User: The target is a small secreted protein from Pezizomycotina: MHFMKITAFLFLTSAAGVLAAPTNAIIRRGAARTFAELSISSGTAGNAEAEAKAVFPTPSDLASVSSDDLDTLKTERETAEDAETDGFNPAIDDATDDATKTALQNGKIKNKVLKLTGEVLALKIAQAQGDENADKIAEEQEKLDTNIQLDKEAAGQESQTVDFDGN
The starting nanobody is: QVQLVESGGGLVQAGGTLKLSCAASGSISSIYIMAWYRQAPGKQRELVASISSDGTTNYADSVKGRFTISKDNAENTLYLRMNSLKPEDTAVYYCKALPWGGSDIDQYWGQGTQVTVSS

This is the structural model for those sequences.
Amino acid sequence: MHFMKITAFLFLTSAAGVLAAPTNAIIRRGAARTFAELSISSGTAGNAEAEAKAVFPTPSDLASVSSDDLDTLKTERETAEDAETDGFNPAIDDATDDATKTALQNGKIKNKVLKLTGEVLALKIAQAQGDENADKIAEEQEKLDTNIQLDKEAAGQESQTVDFDGN
Amino acid sequence: QVQLVESGGGLVQAGGTLKLSCAASGSISSIYIMAWYRQAPGKQRELVASISSDGTTNYADSVKGRFTISKDNAENTLYLRMNSLKPEDTAVYYCKALPWGGSDIDQYWGQGTQVTVSS
């Protein structure tokens, strides 16, 4: 498993549709998602906490998360971190108009909520499996809470992602 | 570096009005969002209101319709006009600024001003 968001797909009485199944009922096996698949930064600021939890849902039993799933989570958190340093930061520095700079800054803050949500979850899983992480979890939770509040400061404003392909 | 100094706090009866000011020393041309936070005794600091560089405002539900955030760019000053004050509004009020490109550690905070609302 996988604590990726699952969007079930459904078969009705007819087999004729070519609808893309909502992927979240089909867990992506063994493959980390790309930044384009992970990003919560497009759209509207102010709801990053809920959006990040949908990307990194908390498993019901942290102790039974597989080592492969934990590794995938850590990889996806690193992808979000790399998007900050190599995508958002240079794009904000390069932006010449205030509307674009604001939307990119809003997107950066939402991305920090995503990254920190994944990081806190990974630390909690490792702690449930024997690591002593309580101090680190408290430290990262404080950073997460701060960025959730920064996202709320911008509530309702346009938010923009970056085209980050650290492929 | 930006320094923020709050003023205008004090003791007021329930139903009263106060206007808080936050004077910024130094340039605020690089400021993406300014905000007011408050912290009541024994509680965590909470967002009260924010104003972005384009003038867009947001408010906590507990203060909507009673409080108004504004800024004067020529005076480098942020304001919070608080009407219909309640004892629950009793707190230290903090001014905050976040620069463009800033992270969670790049925030500038004032020292706070006490607001006390008597019943």
Where do they meet?

Model: The site is mostly helical. With each chain numbered sequentially, binder Y32 and the CDR3 loop face the target helix around Q105, while binder Y37, S50 and K96 converge on target E153. All structures and effects here come from a prediction model, and real binding may differ.

User: What does I33N do in CDR1?

Model: It is predicted to be harmless. Packing against target E153 and A154 gives way to a hydrogen bond with E153, apparently an even trade. The starting sequence remains the working design.

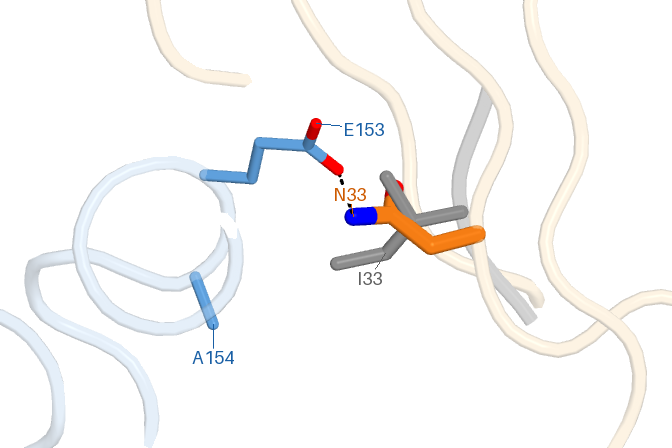
I33N beside target E153 and A154, with the old side chain gray, the new one orange and target residues blue. The close-ups each come from a single predicted structure, whose polar contacts are dashed; only those that persist from model to model count as bonds in the text.

User: And W100D in CDR3?

Model: Predicted affinity is far lower. Tryptophan rests against target K101 and T102, whereas the aspartate variant cannot be placed reliably. A small, charged group probably cannot replace that broad packing surface.

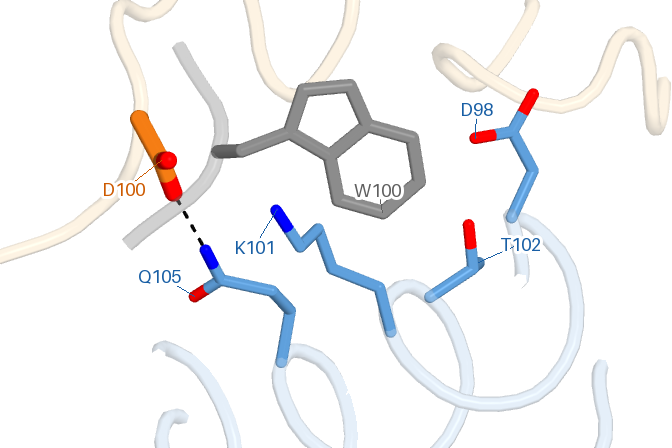
W100D near target K101, T102 and Q105.

User: What about N58Y in CDR2?

Model: This variant ranks worse. Both side chains lie against target A155, so the contacts do not explain the drop.

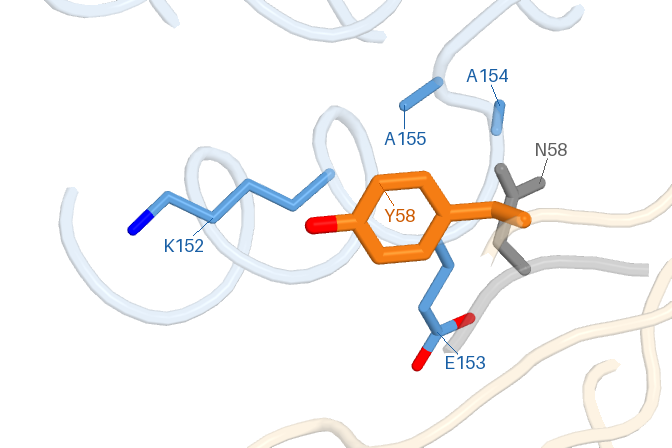
N58Y beside target K152 through A155.

User: How does N58W+W100E fare?

Model: It is predicted to bind far more weakly, with no dependable arrangement of the complex. The original residues touch target A155, K101 and T102. Losing the ring at binder position 100 may again matter, but the two mutations are not separated here.

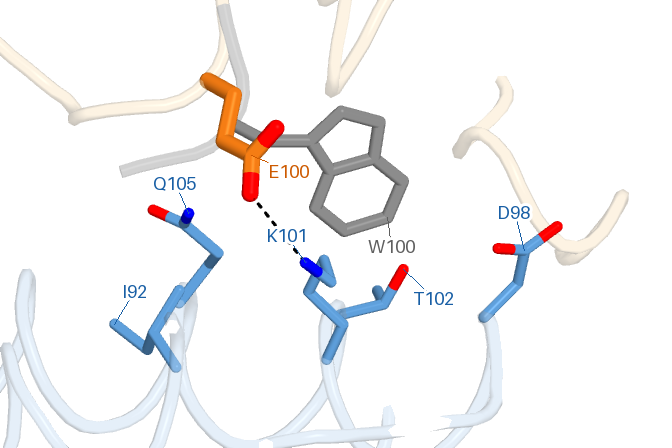
W100E near target K101, T102 and Q105.

User: What happens with T56S in CDR2?

Model: It is predicted to bind better and joins the working design. Serine lacks threonine's methyl group, but either only grazes target Q157. Binder W100 gains packing against target Q105, so the benefit may be indirect.

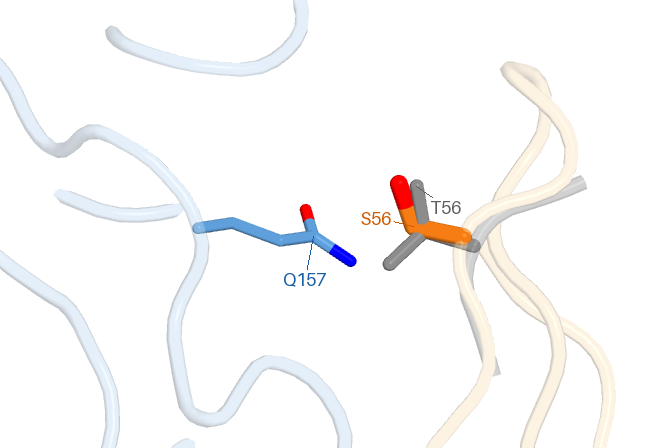
T56S beside target Q157.

User: And I33H+D104Q?

Model: The pair ranks far worse than the working design. Histidine keeps the packing against target E153 and adds a hydrogen bond. In CDR3, however, D104 has a salt bridge to target K112 and contacts with T146 and N147, while glutamine merely brushes target K143. The lost charge is a plausible cause, though not an isolated one.

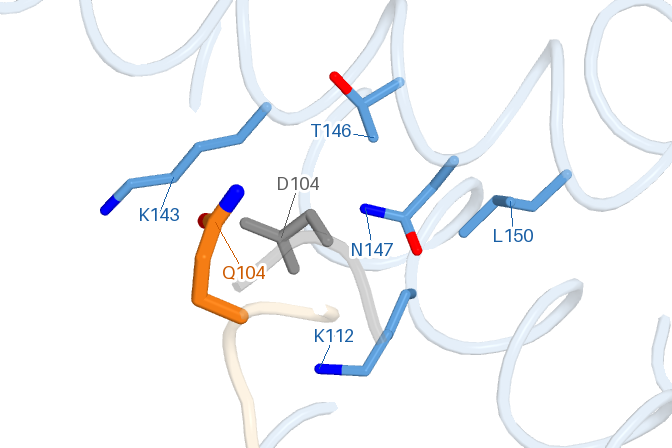
D104Q among target K112, K143, T146 and N147.

User: What does N58D do?

Model: Predicted binding is much weaker. In the working design, asparagine hydrogen-bonds to the backbone of target K152; with aspartate, the binder's placement is uncertain. Aspartate lacks the amide's hydrogen-bond donor and may be repelled by target E153.

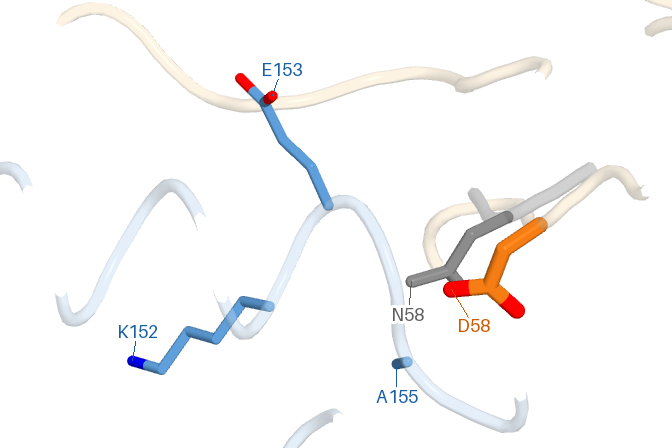
N58D near target K152, E153 and A155.

User: How about Y32R+I33V in CDR1?

Model: Together they are predicted to be very harmful, and no trustworthy complex emerges. Y32 lies against target Q105 and hydrogen-bonds to N106, while I33 touches target E153. A flexible cation may suit this lysine-bearing helix poorly, but the shorter valine could also contribute.

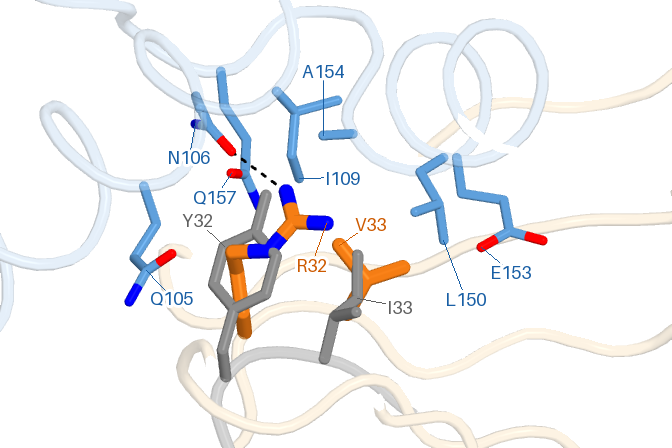
Y32R+I33V with target Q105, N106, I109 and E153.

User: And S52G in CDR2?

Model: It is predicted to bind worse. Serine hydrogen-bonds to target Q157, which glycine hardly reaches, so the missing hydroxyl probably accounts for the loss.

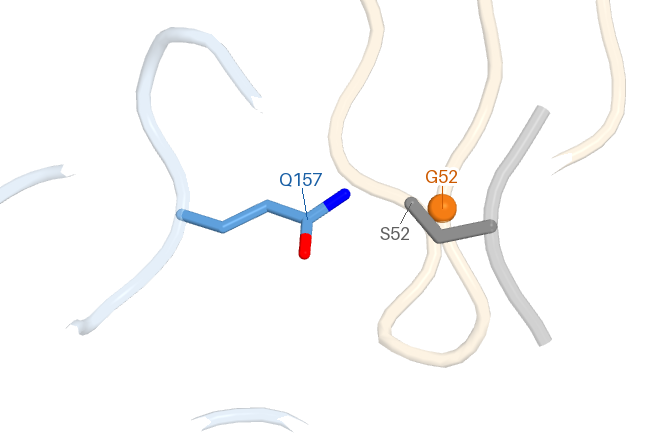
S52G beside target Q157.

User: What comes of W100F?

Model: Predicted affinity is higher, and the mutation is carried forward. Phenylalanine keeps the contacts with target K101, T102 and Q105 and adds I92. The smaller, wholly nonpolar ring seems to fit better against that hydrophobic side chain.

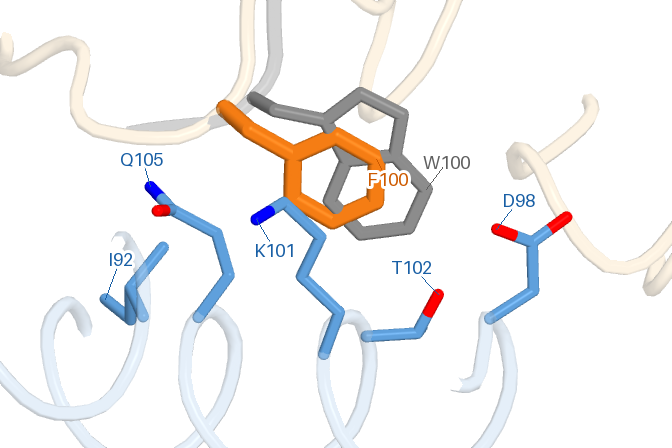
W100F among target I92, K101, T102 and Q105.

User: What about I105L in CDR3?

Model: The ranking is essentially unchanged, so isoleucine stays. Neither side chain makes a lasting contact with the target, which probably explains the indifference.

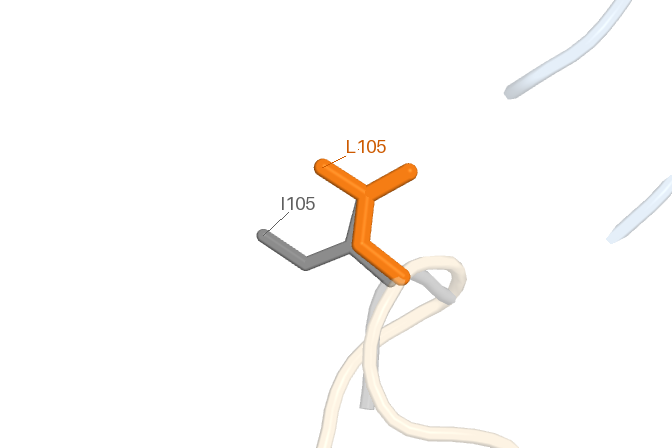
I105L, with no target residue near enough to draw.

User: And F100W+G101Y?

Model: This variant is predicted to bind far worse. Restoring tryptophan gives up target I92 and T102, and tyrosine loses glycine's backbone hydrogen bonds to target Q105 and K108. Neighboring binder G102 also loses its bond to Q105, suggesting that the added bulk displaces the loop.

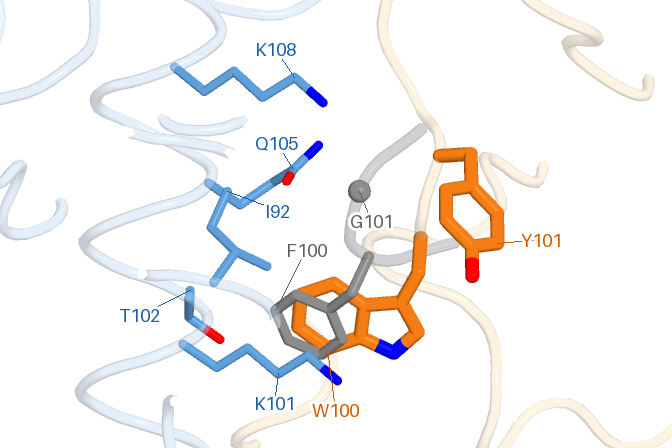
F100W+G101Y near target I92, Q105 and K108.

User: How does S56P+D104E compare?

Model: It is predicted to bind more tightly, and both mutations enter the working design. Proline rests against target Q157, as serine does by this stage. Glutamate keeps the salt bridge to target K112 and the hydrogen bond to N147, and binder S53 gains a hydrogen bond to target D98. Proline may steady CDR2, or the longer acid may reach more comfortably; neither can be credited alone.

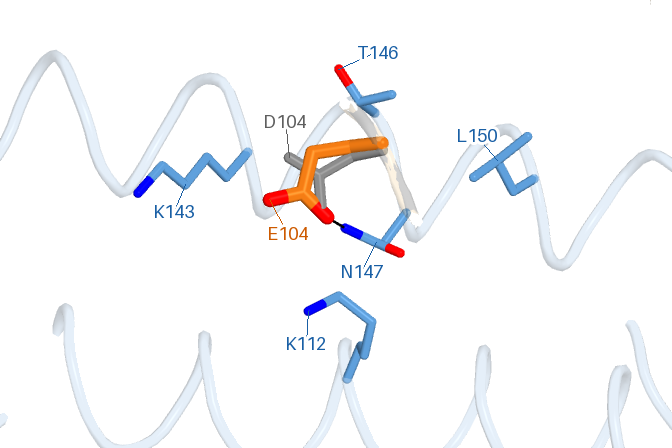
D104E among target K112, K143, T146 and N147.

User: What does S50N+S53G do in CDR2?

Model: It ranks worse. Asparagine preserves serine's packing and hydrogen bond at target E153, but glycine loses the bond to target D98. Binder N58 also lets go of the target A155 backbone. These losses may outweigh a new bond from binder Y37 to target Q149.

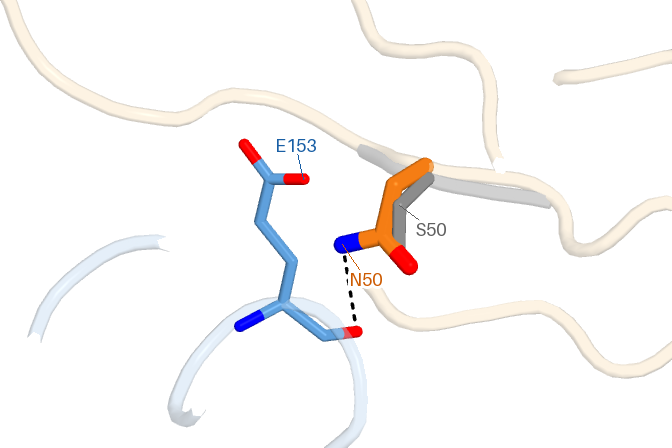
S50N beside target E153.

User: And G101V?

Model: It is predicted to be very harmful. Glycine's backbone bonds to target Q105 and K108 dwindle to glancing contact, and binder S53 and N58 lose hydrogen bonds too. As with tyrosine, a side chain here probably keeps the loop from settling against the helix.

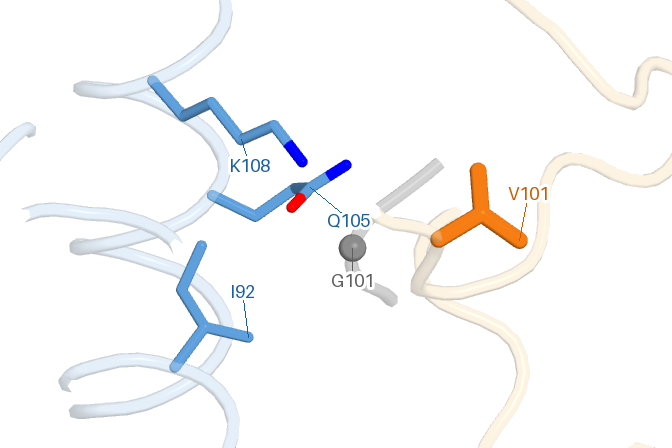
G101V near target I92, Q105 and K108.

User: Which design ranks best overall?

Model: The one carrying T56P+W100F+D104E, with proline reached by way of serine. It is predicted to bind far better than the start, and its interface is modelled with confidence.

Its sequence is: QVQLVESGGGLVQAGGTLKLSCAASGSISSIYIMAWYRQAPGKQRELVASISSDGPTNYADSVKGRFTISKDNAENTLYLRMNSLKPEDTAVYYCKALPFGGSEIDQYWGQGTQVTVSS

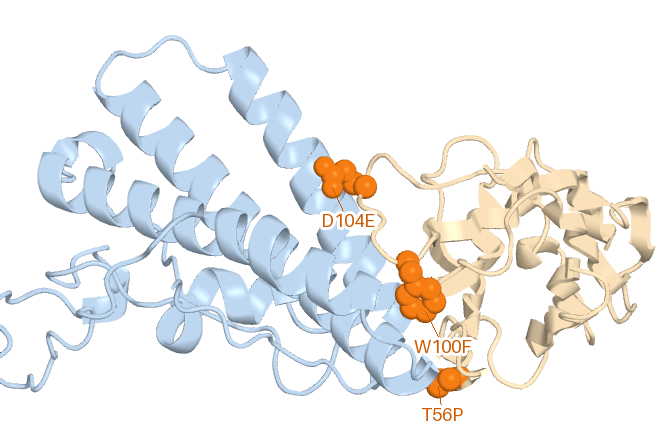
The final complex, with the target pale blue, the binder pale orange and the side chains of T56P+W100F+D104E as orange spheres.

User: What does this target want from a binder?

Model: In CDR3, the predictions favor an aromatic ring at position 100, preferably phenylalanine reaching target I92. They also favor glycine at 101, whose backbone meets target Q105 and K108, and an acid at 104 facing target K112.

In CDR2, they favor small polar side chains: S52 for target Q157, N58 for the backbone around target E153, and possibly S53 for target D98. Proline fits at binder position 56, though it appears only alongside E104. Binder Y32 meets target N106, and binder Y37, S50 and K96 hold target E153, but no variant tests these individually.

The changes to avoid are an acid at binder position 58 or 100, an aromatic ring at 58, glycine at 52 and bulk at 101. Removing the charge at 104 or the ring at 32 also looks unfavorable, although that evidence comes only from paired mutations.